Designing a minibinder against a TRX domain protein

The target is spermatogenesis-associated protein 20-like TRX domain-containing protein.

Target sequence: MTNRLAREPSPYLRQHADNPVDWYPWGDEAFRKAREEDKPLFVSVGYATCHWCHVMERESFGDDEAAALLNDVCVPVKVDREERPDVDGLLMAVSQVMNGSGGWPLNVLLTPAGLPFFAATYLPKRDLRACLWS

Starting binder sequence: MYKFFKKKFDIPISDFWNKLMDLSKSYPEIKNSEDKDEYIKELEDLIVELAEKLKEEKKKGGKNSKAIKQLKIFLKVAKKNLKIIEKR

Predicted complex (target, then binder):
């Protein structure tokens, strides 16, 4: 099944179009869905040549069980840092505030109002599931 | 690092975060030079507000070092975003 990223101009975003994750691009539609469904946004930032971004995609975002959990508990949003360096910079600031460091892939949870409450870099599938389950 | 964290943002700073978030959400909706000029103006105004608030917090003798650190980070982001939109 393809998701809505298939129509995005970013090759990196289109790479995720066949993930079982119901990805949204960063934008008003994703935030409206989060408010209407009272779910946090799970925002993942990466870029096309990022090794660990590819590893996380293969192991987690391409996994049916992990994707089902993501789709159930949050509004998943995928960001290409090369397309949206402004969003990349904003979310990297969250990681620096919360963790003292940052990197890619960068994963951030936001409330529907857009307030961050979690930030991490690469998460293996086990840790992603633990993060979302709580 | 990747553990779920409680909210860590200082509440007085959340207004600046919200403005940056609103700008990031409106960025793809810029259709013409008027939209771009308006975006730049809002960003420039935000940079001024951040710089003024940072100056205020430093005058308090640095007692709220979390706020000072966060304001510096937000100011850096706002300035970077200004450079990004100016090139668009």
């Amino acid at each position: 099944m393809t998701n809505r990223l298939a129509r995005e101009p970013s090759p990196y975003l289109r790479q995720h179009a066949d993930n079982p994750v119901d990805w949204y691009p960063w934008g008003d539609e994703a935030f409206r869905k989060a408010r209407e469904e009272d779910k946090p946004l799970f925002v993942s930032v990466g870029y096309a040549t990022c090794h660990w971004c590819h590893v996380m995609e293969r192991e987690s975002f391409g996994d049916d069980e992990a994707a089902a959990l993501l789709n159930d508990v949050c509004v998943p949003v995928k960001v290409d840092r090369e397309e949206r360096p402004d969003v990349d910079g904003l979310l990297m600031a969250v990681s620096q505030v919360m963790n003292g460091s940052g990197g890619w892939p960068l994963n951030v949870l936001l409330t529907p109002a857009g307030l961050p409450f979690f930030a991490a870099t690469y998460l293996p599938k086990r840790d992603l599931r633990a993060c979302l389950w709580s | 690092m990747y553990k779920f964290f409680k909210k860590k943002f200082d509440i007085p700073i959340s207004d600046f975060w919200n403005k940056l978030m609103d700008l990031s959400k409106s960025y793809p909706e810029i259709k013409n030079s008027e939209d771009k000029d308006e975006y730049i103006k809002e960003l420039e105004d935000l940079i001024v507000e951040l710089a003024e608030k940072l100056k205020e917090e430093k005058k308090k003798g640095g007692k709220n070092s979390k706020a000072i650190k966060q304001l510096k980070i937000f100011l850096k982001v706002a300035k970077k975003n200004l450079k990004i939109i100016e090139k668009r």

All structures and outcomes here are computer predictions, not measurements.

The first mutant gives the binder valine in place of Trp17 and threonine in place of both Met21 and Ser24. On the target, Trp17 touches Leu90, Val94 and Pro116 and hydrogen-bonds to the Gly114 backbone, Met21 touches Trp26, Phe31 and Leu90, and Ser24 hydrogen-bonds to Trp26 and Arg84. The mutant outperforms the starting design in silico and becomes the baseline. Val17 retains only the target's Pro116 and Thr21 only Trp26, while Thr24 keeps its hydrogen bonds and adds packing against Trp26, Asp86 and Val87. Less bulk may let the binder settle differently, since its Phe9 now reaches the target's Met98 and its Phe74 reaches Leu90.

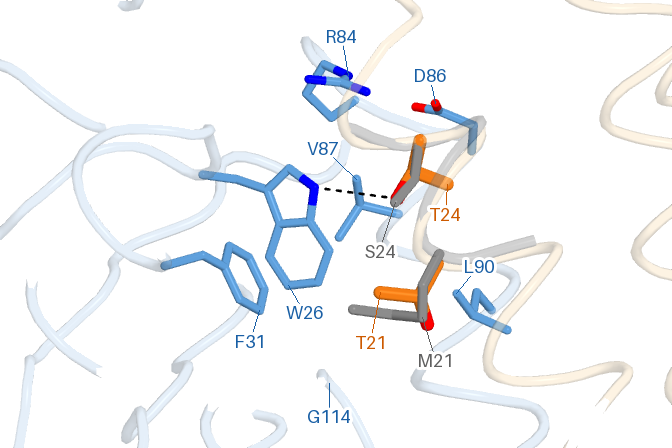
Threonines in place of Ser24 and Met21 near the target's Trp26, Phe31, Arg84 and Asp86, with old side chains gray, new ones orange and target residues blue. These views use one predicted model apiece and draw its polar contacts as dashes; only those that persist from model to model count as bonds in the text.

Next come glutamate in place of Ser14, lysine in place of Leu20 and tyrosine in place of Asn81. The old residues respectively graze the target's Leu115, contact Leu90 and contact Asp86. This mutant underperforms badly in silico, with no reliable binding arrangement predicted. A charge beside the hydrophobic Leu90 is one possible cause, though the swaps cannot be separated.

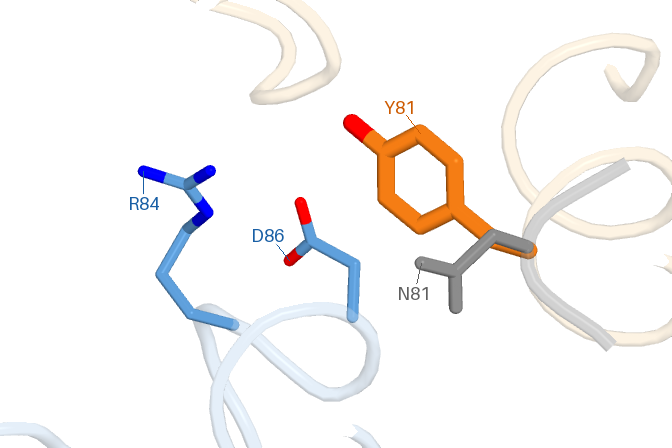
Tyrosine in place of Asn81, overlaid on the baseline pose beside the target's Arg84 and Asp86.

A single swap puts arginine in place of Phe9, a loop residue resting on the target's Val97, Met98 and Pro116. In silico, the mutant underperforms by a wide margin, and its placement is uncertain. This nonpolar patch probably suits an aromatic ring much better than a charge that needs water or a partner.

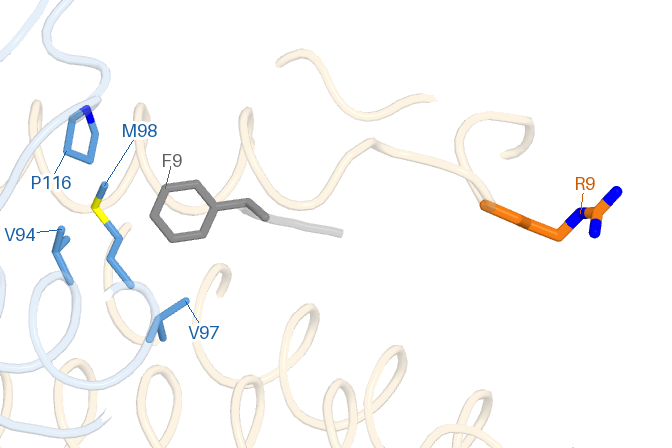
Arginine in place of Phe9, overlaid on the baseline pose near the target's Val94, Val97, Met98 and Pro116.

Now take phenylalanine in place of Tyr2, leucine in place of Phe9 and glutamine in place of Thr24. Tyr2 touches the target's Thr111 and Phe117, Phe9 covers the nonpolar patch, and Thr24 hydrogen-bonds to Trp26 and Arg84. The combination severely underperforms in silico and yields no dependable pose. Leucine may cover too little of the patch, or glutamine may be too long for threonine's site.

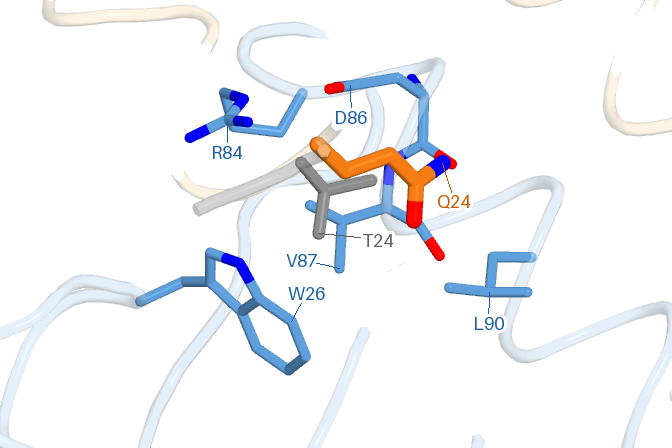
Glutamine in place of Thr24, overlaid on the baseline pose among the target's Trp26, Arg84, Asp86, Val87 and Leu90.

Consider isoleucine in place of Lys25, which touches the target's Phe31 and lies near its positively charged Arg35. This mutant outperforms the baseline in silico and replaces it. Ile25 contacts the target's Gly27, Asp28 and Phe31. The swap likely helps by removing charge repulsion and offering the aromatic ring a nonpolar neighbor.

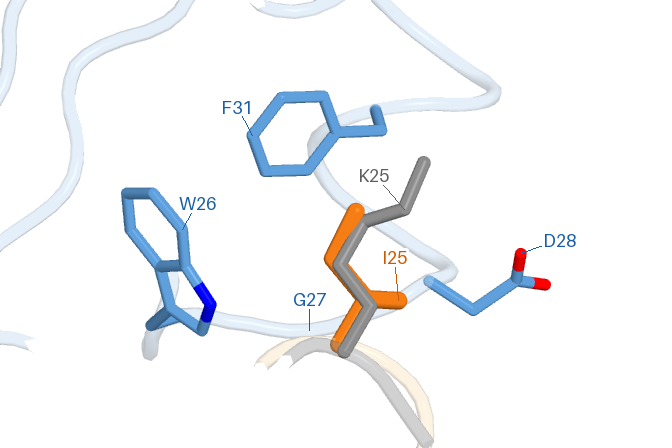
Isoleucine in place of Lys25 beside the target's Trp26, Gly27, Asp28 and Phe31.

Another mutant has isoleucine in place of Phe4, which currently has no persistent target contact. It performs on a par with the baseline in silico and is not kept. Ile4 also stays clear of the target, consistent with the lack of effect.

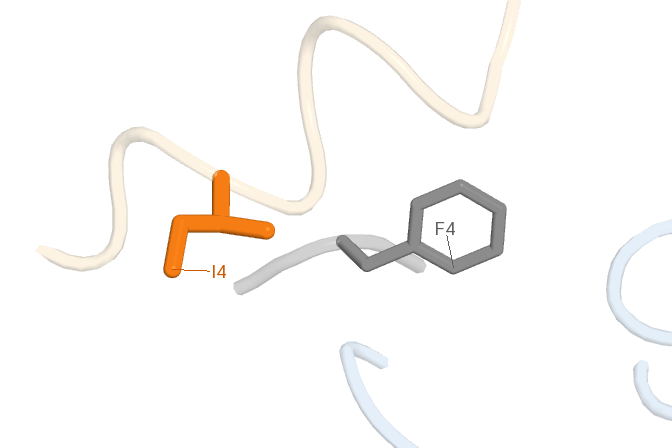
Isoleucine in place of Phe4, with the old binder overlaid on the new pose and no target residue close enough to show.

Serine in place of Met1 is paired with proline in place of Asn18. Met1 makes no lasting contact, while Asn18 rests on the target's Leu115. The pair outperforms the baseline in silico, and both swaps carry forward. Ser1 brushes the target's Phe117, and Pro18 stays on Leu115. Proline's nonpolar ring may suit leucine better than an amide does, but its effect is not isolated.

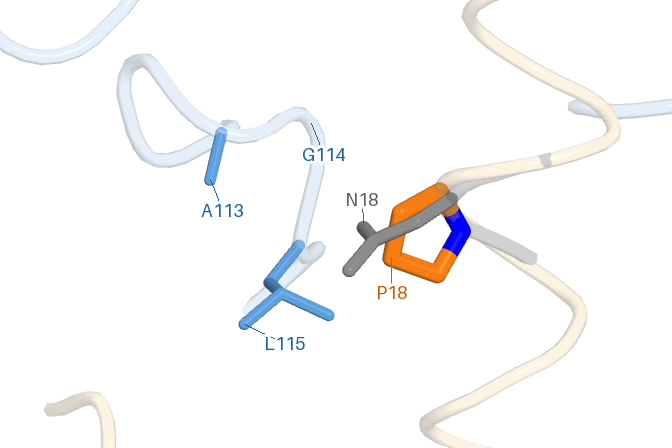
Proline in place of Asn18 beside the target's Ala113, Gly114 and Leu115.

Next is tyrosine in place of Lys8, which only skims the target's Val97 and Met98. The mutant matches the baseline in silico and is set aside. Tyr8 does lie against the target's Met98, so an added contact need not improve a prediction.

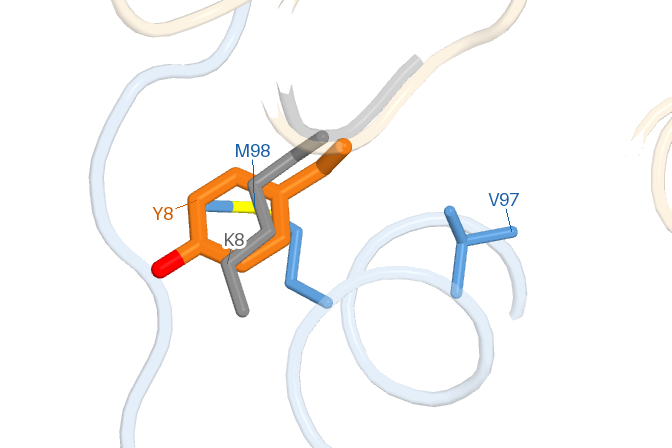
Tyrosine in place of Lys8 near the target's Val97 and Met98.

In the binder's third helix, arginine goes in place of Glu38 and alanine in place of Val48, neither of which holds a target contact. Performance in silico is essentially unchanged, and the baseline stays. The new residues are also off the interface, which probably explains the tolerance.

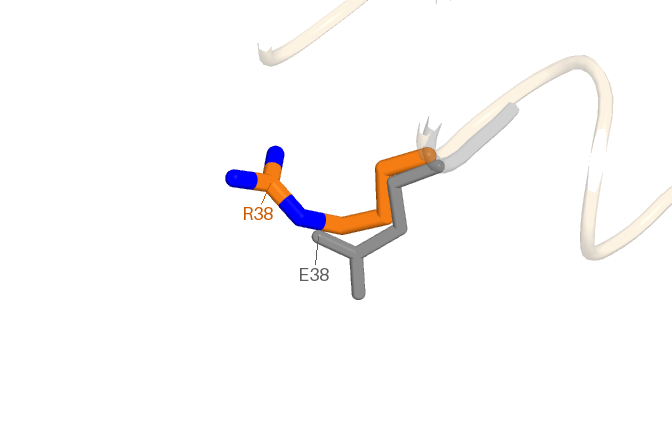
Arginine in place of Glu38, with no target residue near enough to draw.

The following mutant has glutamate in place of Lys3, arginine in place of Lys19 and aspartate in place of Asn81. Only Asn81 consistently touches the target, at Asp86. The mutant underperforms in silico. Asp81 remains against the target's Asp86, so repulsion between carboxylates is a plausible reason.

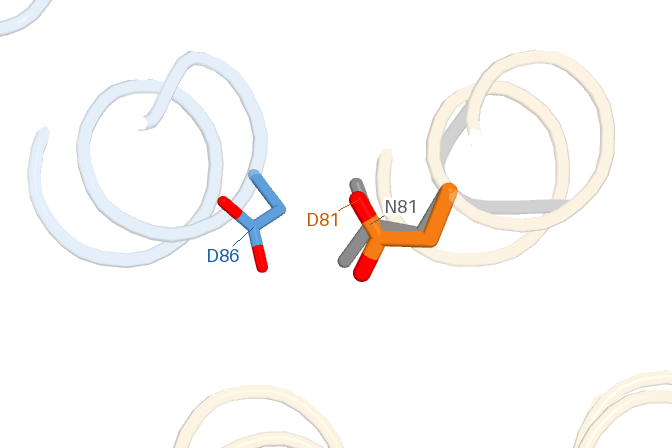
Aspartate in place of Asn81 beside the target's Asp86.

Now try tyrosine in place of Phe4, which in this baseline leans on the target's Phe117. The result in silico is about level, and the swap is dropped. Tyr4 has no stable contact, suggesting that the ring's packing here contributes little.

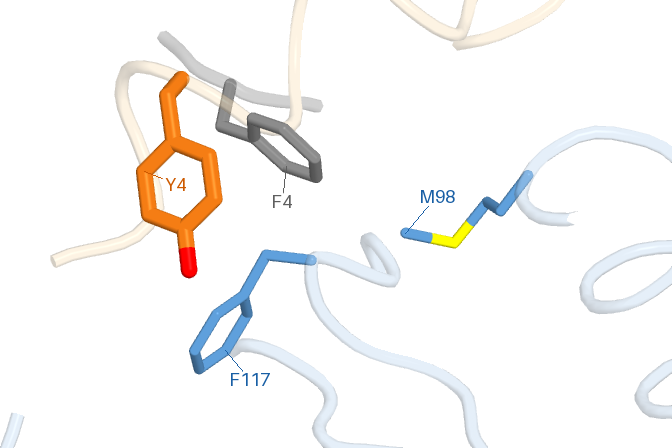
Tyrosine in place of Phe4 near the target's Met98 and Phe117.

In the fourth helix, leucine in place of Ile73 accompanies aspartate in place of Asn81. Ile73 touches the target's Ala93 and Val97, and Asn81 its Asp86. In silico, this pair underperforms the baseline. Leu73 keeps the target's Ala93 but loses Val97, and Asp81 again meets Asp86. Either reduced packing or like charges could be responsible.

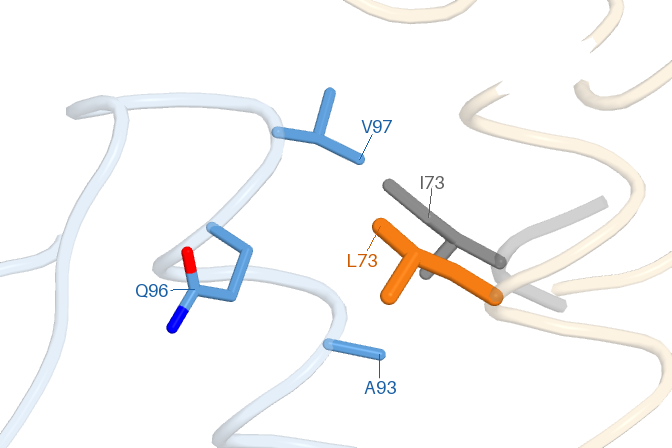
Leucine in place of Ile73 near the target's Ala93, Gln96 and Val97.

Another mutant combines glycine in place of Ser1, tryptophan in place of Lys8 and glutamine in place of Phe74. Ser1 grazes the target's Phe117 and Lys8 its Val97 and Met98, while Phe74 spans Leu90, Ala93, Val94 and Val97. It underperforms heavily in silico, and no trustworthy complex emerges. A polar amide on that hydrophobic helix face is the leading suspect, though the other swaps may contribute.

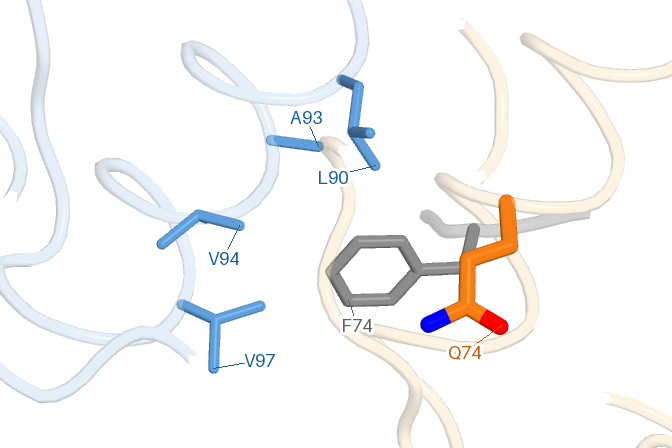
Glutamine in place of Phe74, overlaid on the baseline pose by the target's Leu90, Ala93, Val94 and Val97.

Then come arginine in place of Ser1, leucine in place of Thr21 and aspartate in place of Lys76. Ser1 brushes the target's Phe117, Thr21 now touches both Trp26 and Phe31, and Lys76 has no regular partner. The baseline stands, as this mutant underperforms in silico. Arg1 grazes the target's Thr121, Leu21 adds Gly114, and Asp76 stays unengaged. The binder shifts and its Phe9 loses the target's Val97, perhaps because leucine needs more room than threonine.

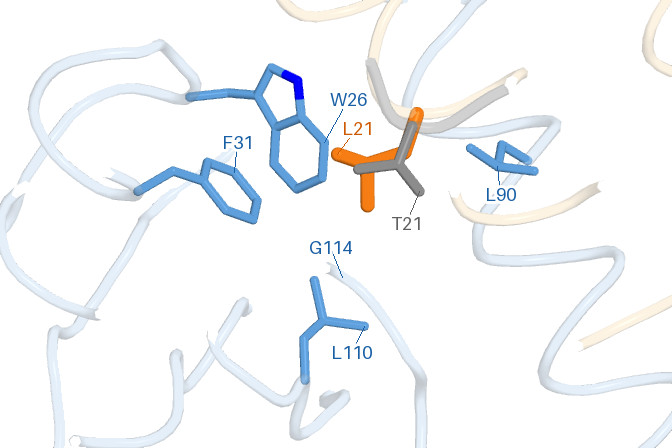
Leucine in place of Thr21 among the target's Trp26, Phe31, Leu90, Leu110 and Gly114.

Isoleucine in place of Phe4 returns, with asparagine in place of Lys8. Phe4 contacts the target's Phe117, and Lys8 skims Val97 and Met98. Together the swaps outperform the baseline in silico, and both are adopted. Ile4 keeps the target's Phe117, and Asn8 settles against Met98. Isoleucine alone was neutral on an earlier baseline, which hints that a shorter, uncharged residue 8 helps but does not prove it.

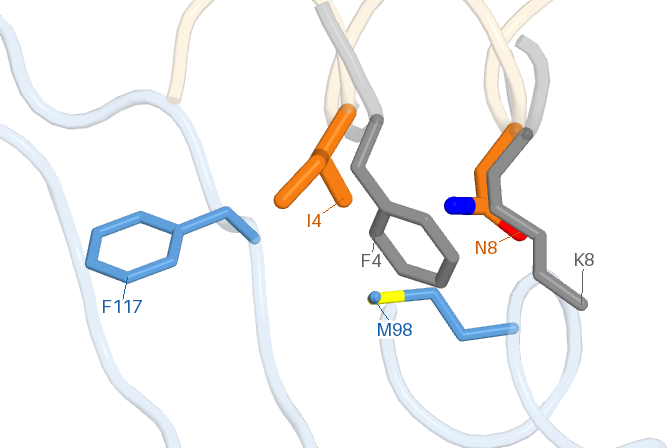
Isoleucine in place of Phe4 and asparagine in place of Lys8 near the target's Met98 and Phe117.

Valine in place of Ile30 is combined with aspartate in place of Asn81. Ile30 has no sustained contact, and Asn81 adjoins the target's Asp86. This mutant underperforms in silico. Val30 stays off the target and Asp81 faces its Asp86, while the binder's Val17 and Thr24 lose packing on the target's Pro116 and Trp26. Asp81 has now lost ground with different companion swaps, strengthening the case for repulsion.

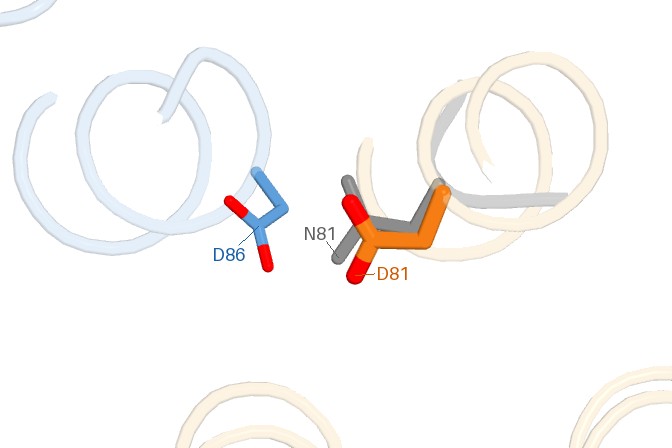
Aspartate in place of Asn81 next to the target's Asp86.

Next come tyrosine in place of Phe5, which touches the target's Leu115 and Pro116, and proline in place of Tyr27, which touches Arg84. The mutant underperforms sharply in silico. The pose moves, with Tyr5 leaving the target's Pro116 for Thr111, Leu115 and Phe117, while Pro27 stays on Arg84. The added hydroxyl may fit the nonpolar site poorly, or proline may distort the binder's helix.

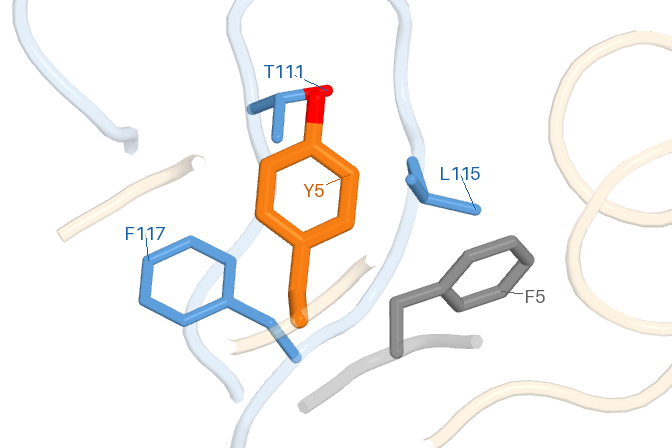
Tyrosine in place of Phe5 near the target's Thr111, Leu115 and Phe117, with the old binder overlaid on the new pose.

Consider glutamate in place of Tyr2, serine in place of Pro28 and asparagine in place of Glu29. Tyr2 now touches the target's Leu115 and Pro28 its Arg84, while Glu29 has no settled contact. The mutant roughly ties the baseline in silico and is not adopted. Glu2 stays on the target's Leu115, Ser28 hydrogen-bonds to Arg84, and Asn29 to Asp28. These bonds may merely replace bonds to water.

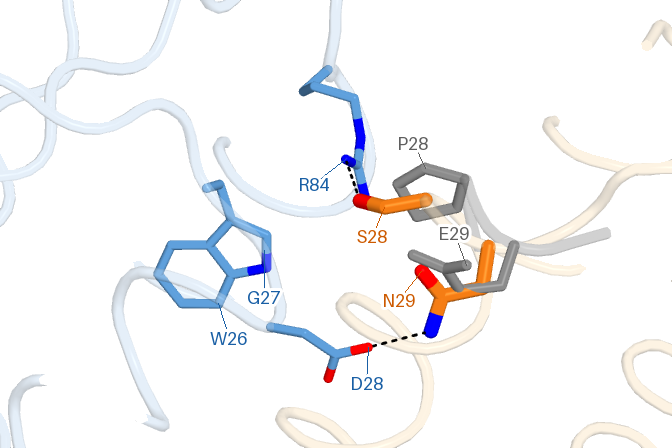
Serine in place of Pro28 and asparagine in place of Glu29 near the target's Trp26, Gly27, Asp28 and Arg84.

The best design is the baseline carrying Ser1, Ile4, Asn8, Val17, Pro18, Thr21, Thr24 and Ile25. It far outperforms the starting design in silico, with a confidently predicted interface.

Final binder sequence: SYKIFKKNFDIPISDFVPKLTDLTISYPEIKNSEDKDEYIKELEDLIVELAEKLKEEKKKGGKNSKAIKQLKIFLKVAKKNLKIIEKR

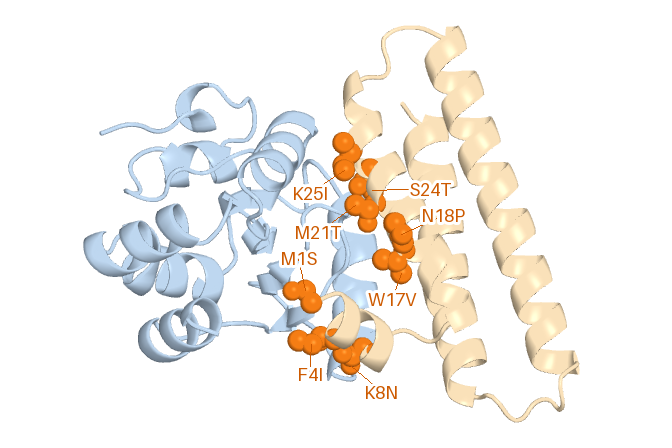
The final complex, with the target pale blue, the binder pale orange and side chains that differ from the start as orange spheres.

The predictions favor nonpolar cover for the target's hydrophobic surface: binder Phe9 on Val94, Val97, Met98 and Pro116, Phe5 on Leu115 and Pro116, and Leu20, Ile73 and Phe74 along the helix from Leu90 to Val97. In the binder's second helix they favor compact residues, with Val17 on the target's Pro116, Pro18 on Leu115, Thr21 and Thr24 by Trp26, and Ile25 on Phe31. Of these preferences, only those at positions 9 and 25 rest on single swaps.

At the polar edge, the predictions favor hydrogen bonds from binder Thr24 to the target's Trp26 and Arg84, and a neutral Asn81 beside its Asp86. They argue against charged or polar groups in the middle of the hydrophobic surface, and against like charges near the target's Arg35 or Asp86.